# Side-chain substitutions in a minibinder against WcaF

An asparagine stands out among the phenylalanines and leucines of a largely helical, hydrophobic patch on the colanic acid biosynthesis acetyltransferase WcaF from Zunongwangia. That patch was the site for a 63-residue minibinder. All structures and outcomes here came from computational prediction, and real binding may differ.

Target sequence, possibly one domain of the protein: MKIASSNTNFNSRVRLEGFNPSKGLSRGASKFKEISWYIIKVVFFLSAIPYPTNFKIFLLRLFGAEVGKNITLKPRVNIHFPWKLKIGNNVWIGEESFLLNFEELTIGNNVCVSQRVFLCGGNHNFKDPTMPYRNGPISLRDGCWVGACCFIGPGVCVGEDTVLTVGSIVTSSVGPNLVYRKGNSDLMRVRWI

Starting binder: MAIEFDYSKFAELKSKFFEALIKFAEFALTSGEEDDDEYEALMEDVKESFDAFEEFLEEFAES

A model of the two together, with the target as the first chain:
């Protein structure tokens, strides 16, 4: 396959030397704040030491997150940019989930995020040889339940009271009150009758 | 004139913040998550030292 380009390297090849990490990503904080957060998350969030949830929530708020009440934050939850995070009330976030919020991540009220969930707010335009950022916000609306090992891509909104079953790959928004079934099935069922 | 970054002040403020944080973390682990006056005082120490550190960094970024 041949890609027409003004670049003189390999026409059909990836050219990462042209990737600009500053384009398409606003980090939203000073470099020192980012370094401080990185150290803090390695020590207190990603550690095997089971620091209490209320201590970790304090740290999130200190670094600019909006966080409601009655939160359970399990060990080894990785949060990329606290200053771009909003979490409502009565939320559970399971072990080893990764909140890669290059853009705003909003988690509503009464939401359960199970173990090893990847909320992936980042992507690249693979059709452009320089692989520029193609990021987007993620929204988990009130009452939704994200099953273990789910992947949620950038720009996705999961509707109110929707269940994403274990291992689901969600790259497009899902309406409310649905059961999204694992795999490549098109079957969705109304969650509440 | 060149922008002067006060590395001594930076190191002092950074040290105060992380020292306060470690002290609070140690208390939070050993106290069994109970609220009391010491918990709140340690939390406020972290908040004050963080605010001072962040204020210093903001002032430098403006100059």
């Amino acid at each position: 396959m041949k890609i027409a380009s003004s670049n003189t390297n390999f026409n059909s090849r990836v050219r990462l030397e042209g990737f600009n990490p500053s384009k398409g990503l606003s980090r939203g904080a000073s470099k020192f704040k980012e370094i401080s957060w990185y150290i803090i998350k390695v020590v207190f969030f990603l550690s095997a030491i089971p620091y209490p949830t209320n201590f970790k929530i304090f740290l999130l708020r200190l670094f600019g997150a909006e966080v409601g009440k009655n939160i359970t934050l399990k060990p080894r939850v990785n949060i990329h940019f606290p200053w771009k995070l909003k979490i409502g009330n009565n939320v559970w976030i399971g072990e080893e989930s990764f909140l890669l919020n290059f853009e705003e991540l909003t988690i509503g009220n009464n939401v359960c995020v199970s173990q090893r969930v990847f909320l992936c707010g980042g992507n690249h335009n693979f059709k452009d040889p320089t692989m520029p950022y193609r990021n987007g916000p993620i929204s988990l609306r009130d009452g939704c339940w994200v099953g273990a090992c789910c992947f949620i891509g950038p720009g996705v909104c999961v509707g109110e009271d929707t269940v994403l079953t274990v291992g689901s790959i969600v790259t497009s928004s899902v309406g409310p009150n649905l059961v999204y079934r694992k795999g490549n099935s098109d079957l969705m069922r109304v969650r509440w009758i | 004139m060149a922008i002067e970054f006060d590395y001594s002040k930076f190191a002092e403020l950074k040290s105060k913040f992380f020292e306060a944080l470690i002290k609070f973390a140690e208390f939070a682990l050993t106290s069994g998550e109970e609220d009391d006056d010491e918990y709140e005082a340690l939390m406020e120490d972290v908040k004050e030292s963080f605010d001072a550190f962040e204020e210093f960094l903001e002032e430098f970024a403006e100059s």

The binder met the site with two helices joined by a loop. Its first helix lay against target residues including Ile40, Phe44, Tyr51 and Phe55, while its second reached Phe32, Phe58, Leu62 and the asparagine, Asn54. Each round made substitutions in the template, meaning the best design up to that point, and was compared with it.

## Round 1: F53V

Phe53, in the binder's second helix, only grazed the target's Ser36. Replacing it with valine gave a large predicted gain, and the variant became the template. Val53 settled against the target's Phe32, as did binder Lys14 and Phe17, while binder Phe18 reached Ser36. The salt bridge from binder Glu54 to target Lys33 was lost. The smaller side chain probably let both helices close around the Phe32 ring.

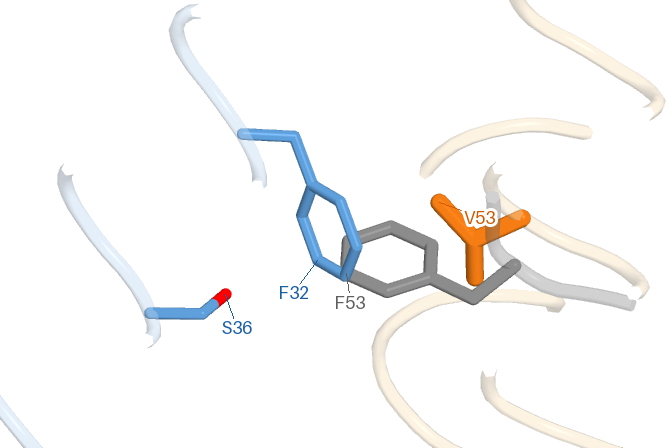
F53V beside target Phe32 and Ser36, with the old side chain gray, the new one orange and the target's residues blue. Each close-up shows one of several predicted models, with close polar atoms joined by dashes; some don't hold up in repeat predictions, and the text doesn't count them.

## Round 2: Y39L

Tyr39, also in the second helix, hydrogen-bonded to the target's Asn54. With leucine there, predicted binding was greatly reduced, and tyrosine stayed. Leu39 touched target Phe55 instead, and binder Glu34 no longer rested against Asn54. Leucine has neither a polar group nor a broad ring, and may have covered the asparagine poorly.

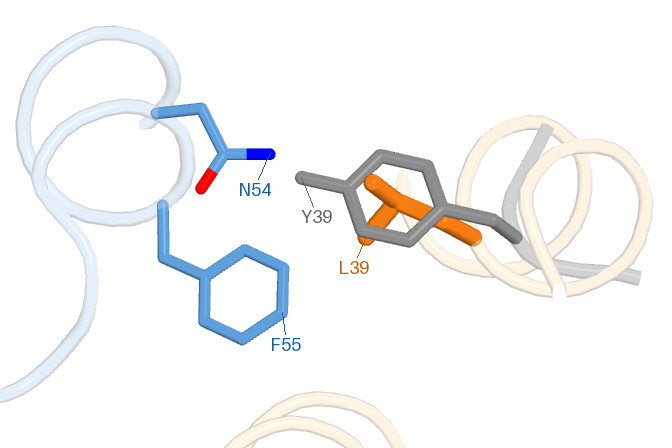
Y39L with target Asn54 and Phe55.

## Round 3: D35E

Asp35, in the binder's loop, had no lasting contact with the target. Lengthening it to glutamate left predicted binding essentially unchanged, and the template was kept. Glu35 found no partner either, consistent with an acidic side chain facing solvent.

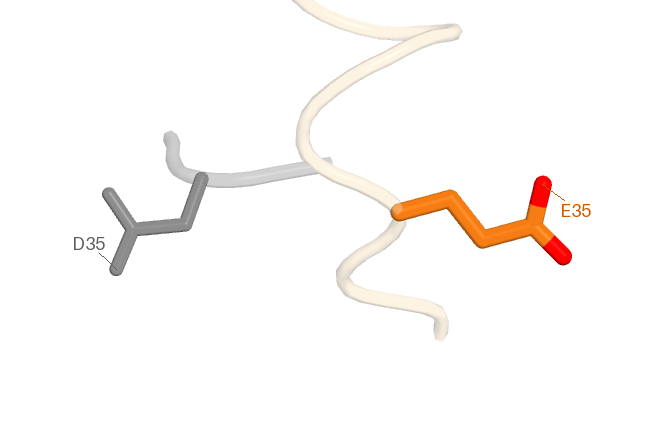
D35E, with the old binder laid onto the new pose and no target residue near enough to draw.

## Round 4: L29A

Leu29, in the first helix, lay against Ile49 and Tyr51 in a target loop. Alanine was predicted to be very damaging and was not adopted. It still touched Tyr51 but fell short of Ile49. A methyl group probably buried too little of this hydrophobic edge.

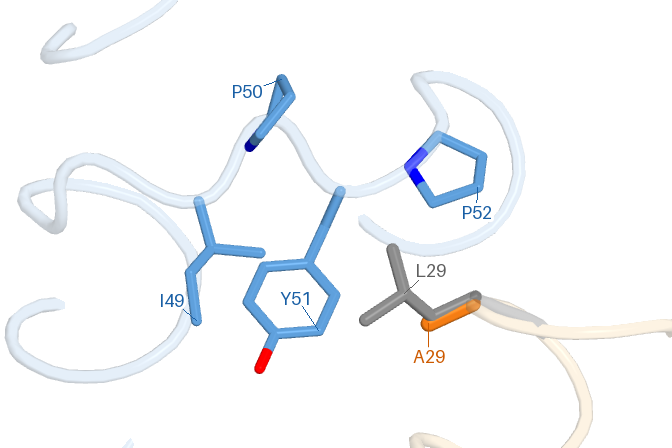
L29A beside target Ile49, Pro50, Tyr51 and Pro52.

## Round 5: E54T

The binder's Glu54, in the second helix, brushed target Ser30, Phe32 and Lys33. Threonine was predicted to be tolerated, without displacing the template. It only skimmed Phe32, which binder Phe10 now also touched. With its salt bridge already gone, the glutamate apparently had little to lose.

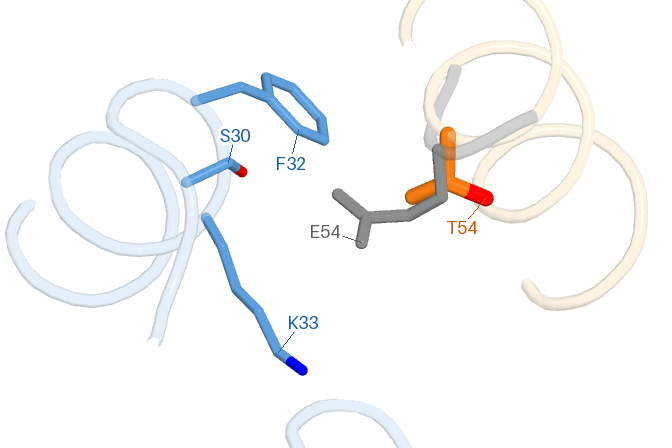
E54T near target Ser30, Phe32 and Lys33.

## Round 6: E34A

Glu34, in the binder's loop, leaned on the target's Asn54 and hydrogen-bonded to it. Predicted binding was about the same with alanine, so the template stood. Ala34 made no persistent contact. The lost bond may have been worth little because water competes well for exposed polar groups.

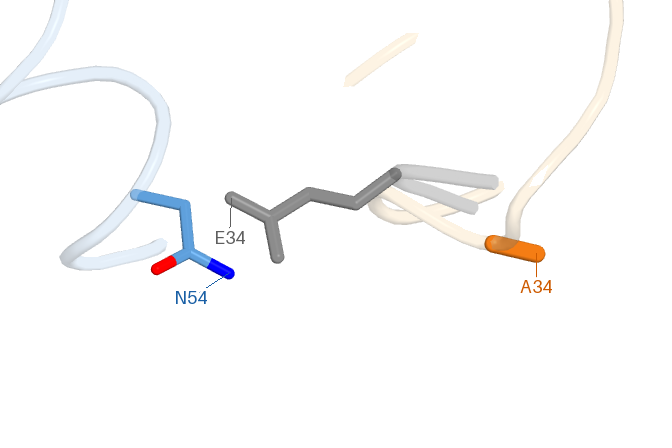
E34A with target Asn54.

## Round 7: E34V and M43A

This round replaced Glu34, the loop's partner for target Asn54, together with Met43, which met target Phe58 from the second helix. The pair brought neither a predicted gain nor a loss, and was set aside. Val34 lost hold of Asn54, Ala43 still reached Phe58, and binder Lys47 shifted from Phe58 to target Leu62. Methionine's length seemed unnecessary for touching the ring, though the two effects were not separated.

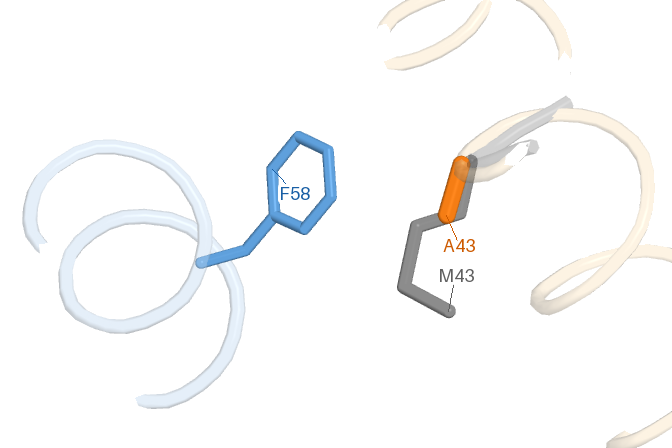
M43A beside target Phe58.

## Round 8: F24L

Phe24, in the first helix, contacted the target's Phe55 and Phe58. Leucine left predicted binding unchanged and was not carried forward. It touched both rings, with modest rearrangements elsewhere, including a new contact between binder Ala28 and target Pro52. Hydrophobic bulk seemed sufficient here without aromatic stacking.

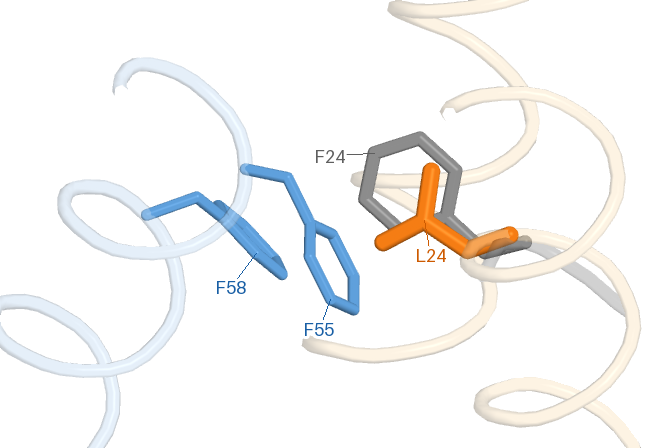
F24L with target Phe55 and Phe58.

## Round 9: K14L and F24L

Lys14, in the first helix, lay along target Phe32. It became leucine, as did Phe24, the neighbor of target Phe55 and Phe58. The result was a large predicted loss, and the template remained. Leu24 kept its partners, but Leu14 scarcely reached Phe32, binder Phe17 left Phe32 and Leu62, and binder Phe18 left Ser36. The Glu54 salt bridge to target Lys33 returned.

Since F24L alone had been tolerated, K14L was the likely cause. Lysine's long, flexible chain may cover a ring that branched leucine cannot reach as well.

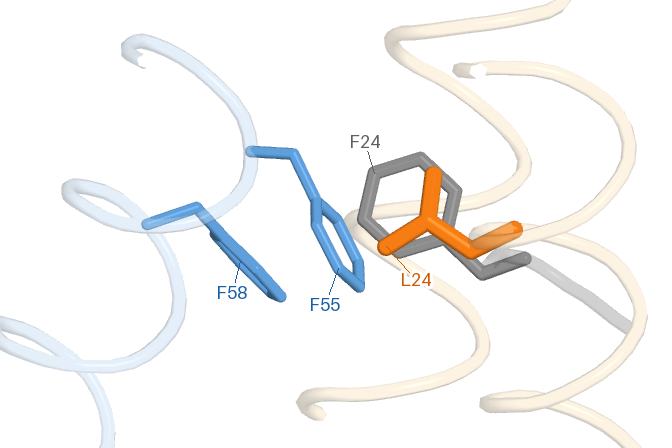
F24L in the double variant, beside target Phe55 and Phe58.

## Round 10: L21D

Leu21, midway along the first helix, sat among the target's Ile40, Phe44 and Phe55. Aspartate sharply reduced predicted binding and was rejected. The variant could not be placed reliably on the target, so its contacts were unknown. Burying a carboxylate among hydrocarbons would strip away its water and offer no polar partner in return.

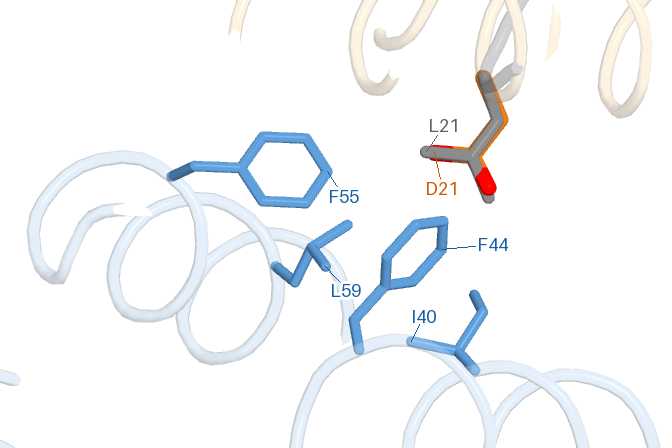
L21D laid onto the earlier design's pose, with target Ile40, Phe44, Phe55 and Leu59.

## Round 11: F18A

Phe18, in the first helix, touched target Ser36 and Ile39. Cutting it back to alanine was predicted to be tolerated, and the template did not change. Ala18 had no regular contact, and binder Phe17 lost touch with target Leu62. Despite its size, the ring was probably peripheral.

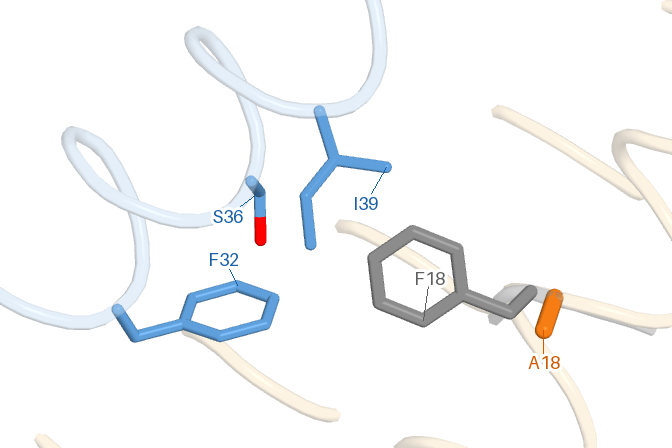
F18A near target Phe32, Ser36 and Ile39.

## Round 12: K14A and A25L

Both substitutions fell in the first helix, where Lys14 touched target Phe32 and Ala25 faced target Phe44 and Phe55. Together they were predicted to be severely damaging, and neither was kept. No dependable binding arrangement emerged. Alanine may have uncovered Phe32, or leucine may have crowded a tight space, but neither was tried alone.

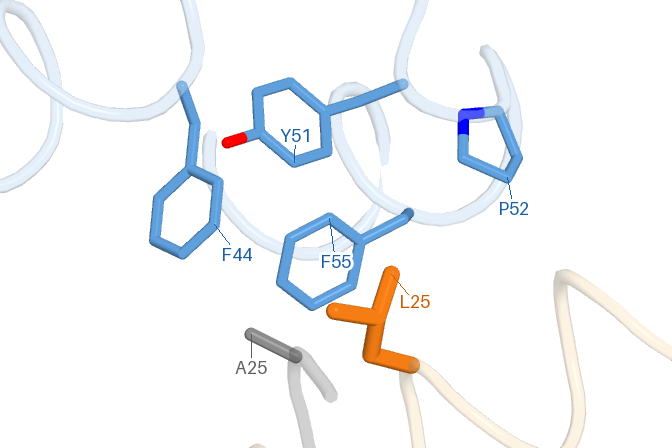
A25L with target Phe44, Tyr51, Pro52 and Phe55.

## Round 13: E34L and Y39L

The binder's Glu34 and Tyr39, both hydrogen-bonded to target Asn54, became leucines. Predicted binding fell steeply, leaving the template in place. Leu34 made no stable contact and Leu39 only glanced off Asn54. Farther away, binder Phe17 lost target Ile40 and Leu62, and binder Leu21 lost target Phe55. Y39L alone had produced a large predicted loss, so it could account for this one.

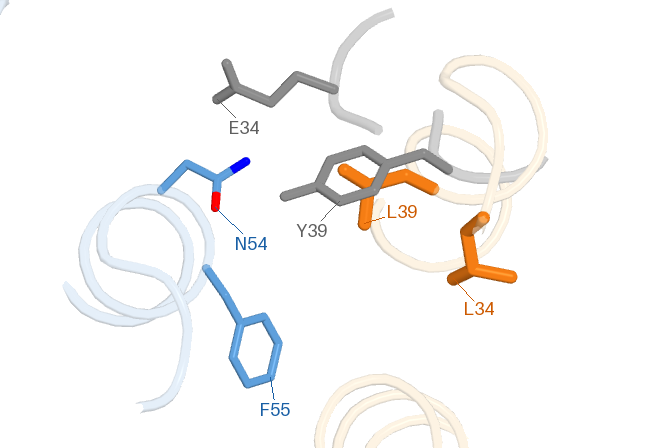
Y39L and E34L beside target Asn54 and Phe55.

## Round 14: A28V and L29M

Near the end of the first helix, Ala28 touched target Phe55, and Leu29 touched target Ile49 and Tyr51. Valine and methionine left predicted binding about level and were not adopted. Val28 added target Pro52, Met29 retained only Tyr51, and binder Tyr39 lost its hydrogen bond to Asn54.

Unless Val28 compensated, neither that bond nor the Ile49 contact was essential. The earlier predicted losses at positions 29 and 39 may therefore have owed more to missing bulk.

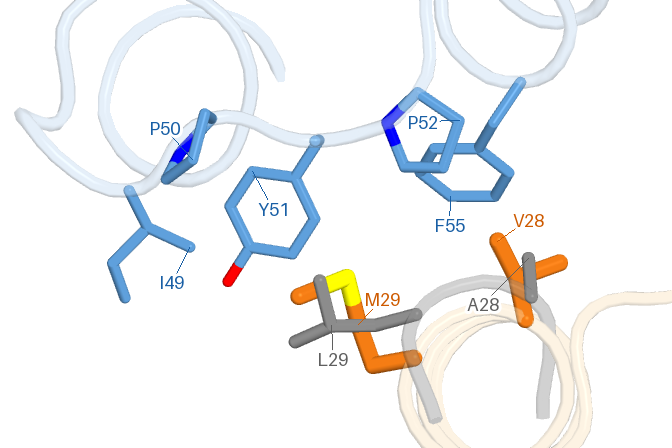
L29M and A28V with target Ile49, Pro50, Tyr51, Pro52 and Phe55.

## Round 15: V46M

Val46, in the second helix, rested on the target's Phe58. Methionine caused a large predicted loss, so valine was retained. Met46 still touched Phe58, but binder Leu21 parted from target Phe55 and the bond between binder Tyr39 and target Asn54 disappeared. The longer chain may have wedged the surfaces apart.

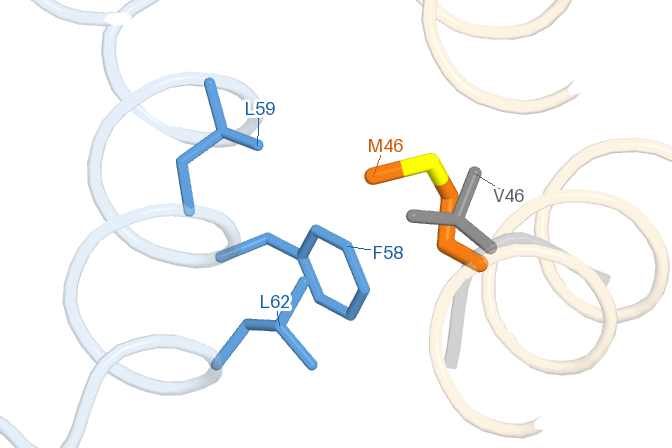
V46M beside target Phe58, Leu59 and Leu62.

## Round 16: D35E and Y39W

Asp35 in the binder's loop had no regular partner, while Tyr39 hydrogen-bonded to target Asn54. With glutamate and tryptophan, predicted binding was improved, and both entered the template. Trp39 lay against Asn54, and Glu35 hydrogen-bonded to it. Binder Glu34 let go, while binder Glu33 contacted Asn54 and bonded to the backbone of target Thr53.

D35E alone had made no predicted difference, which pointed to tryptophan, either by itself or with Glu35. Its broad ring may have covered the asparagine and helped reposition the loop.

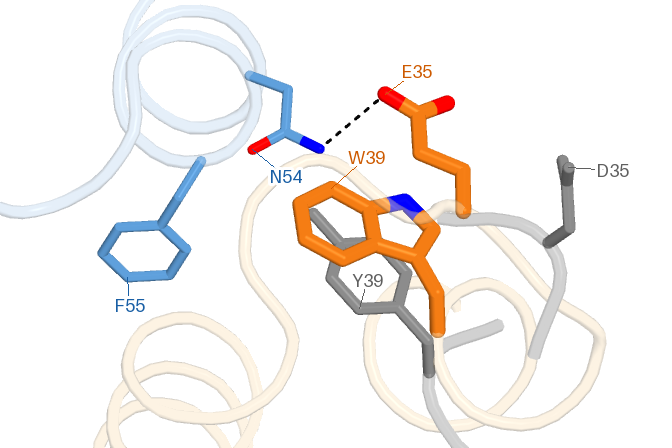
Y39W and D35E with target Asn54 and Phe55.

## Round 17: L21M

Leu21 occupied the hollow formed by target Ile40, Phe44 and Phe55. Methionine was predicted to be highly damaging, and leucine stayed. Met21 kept Ile40 and Phe44 but exchanged Phe55 for target Leu59, and binder Phe17 lost target Leu62. Hydrophobicity alone was apparently not enough, and the hollow seemed to suit leucine's branched shape.

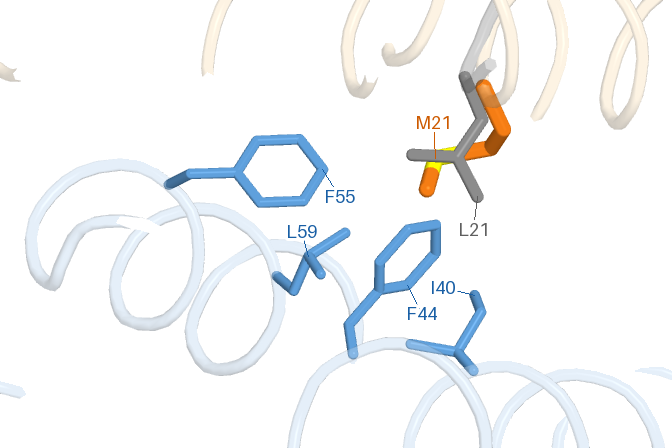
L21M among target Ile40, Phe44, Phe55 and Leu59.

## Round 18: M43A

Met43 contacted target Phe58, one helical turn from the binder's new Trp39. Alanine was predicted to be advantageous and joined the template. Ala43 kept the Phe58 contact, and Trp39 now reached that ring too. Binder Glu33 moved against target Thr53, while Glu35 traded its hydrogen bond to Asn54 for close packing.

Removing methionine probably made room for tryptophan. That would explain why M43A brought no predicted gain in round 7, when it accompanied E34V and position 39 was still tyrosine.

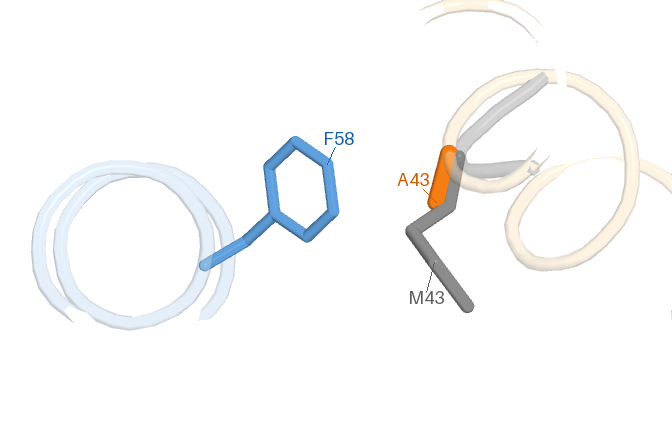
M43A with target Phe58.

## The resulting design

The best design carried F53V, D35E, Y39W and M43A. Its predicted binding was greatly improved over the start, and its interface was modelled with confidence.

Final binder: MAIEFDYSKFAELKSKFFEALIKFAEFALTSGEEEDDEWEALAEDVKESFDAVEEFLEEFAES

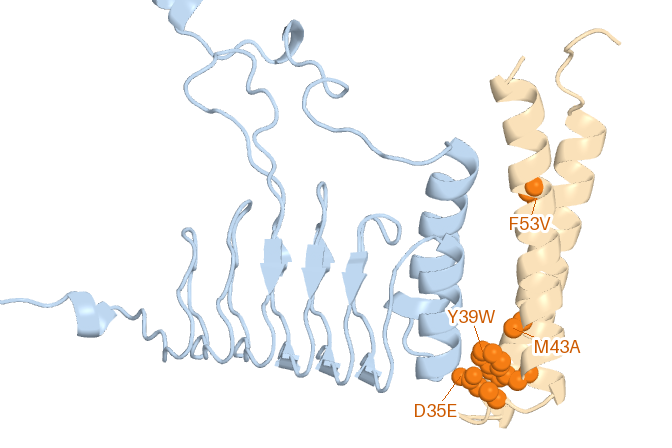
The whole final complex, with the target pale blue, the binder pale orange and the side chains that differ from the start as orange spheres.

## What the predictions favored

The predictions favored a closely fitted hydrophobic face. At its center, binder position 21 needed leucine against target Ile40, Phe44 and Phe55. Target Phe32 was best served by a small valine at binder position 53 and, apparently, a long lysine at 14. Target Phe58 suited a compact valine at 46, with phenylalanine or leucine at 24, and target Tyr51 favored a sizeable hydrophobic residue at 29. Binder Phe17 and Phe50 also spanned much of the site, but were never varied.

Around target Asn54, the predictions preferred a large aromatic at binder position 39, best of all tryptophan with alanine at 43 and an acidic loop alongside. Individual polar contacts appeared to matter less, and binder positions 18, 34 and 54 tolerated smaller side chains.

The substitutions to avoid, by these predictions, were aspartate or methionine at 21, methionine at 46, alanine at 29, leucine at 39 and probably at 14, a return to phenylalanine at 53, and the combination of alanine at 14 with leucine at 25.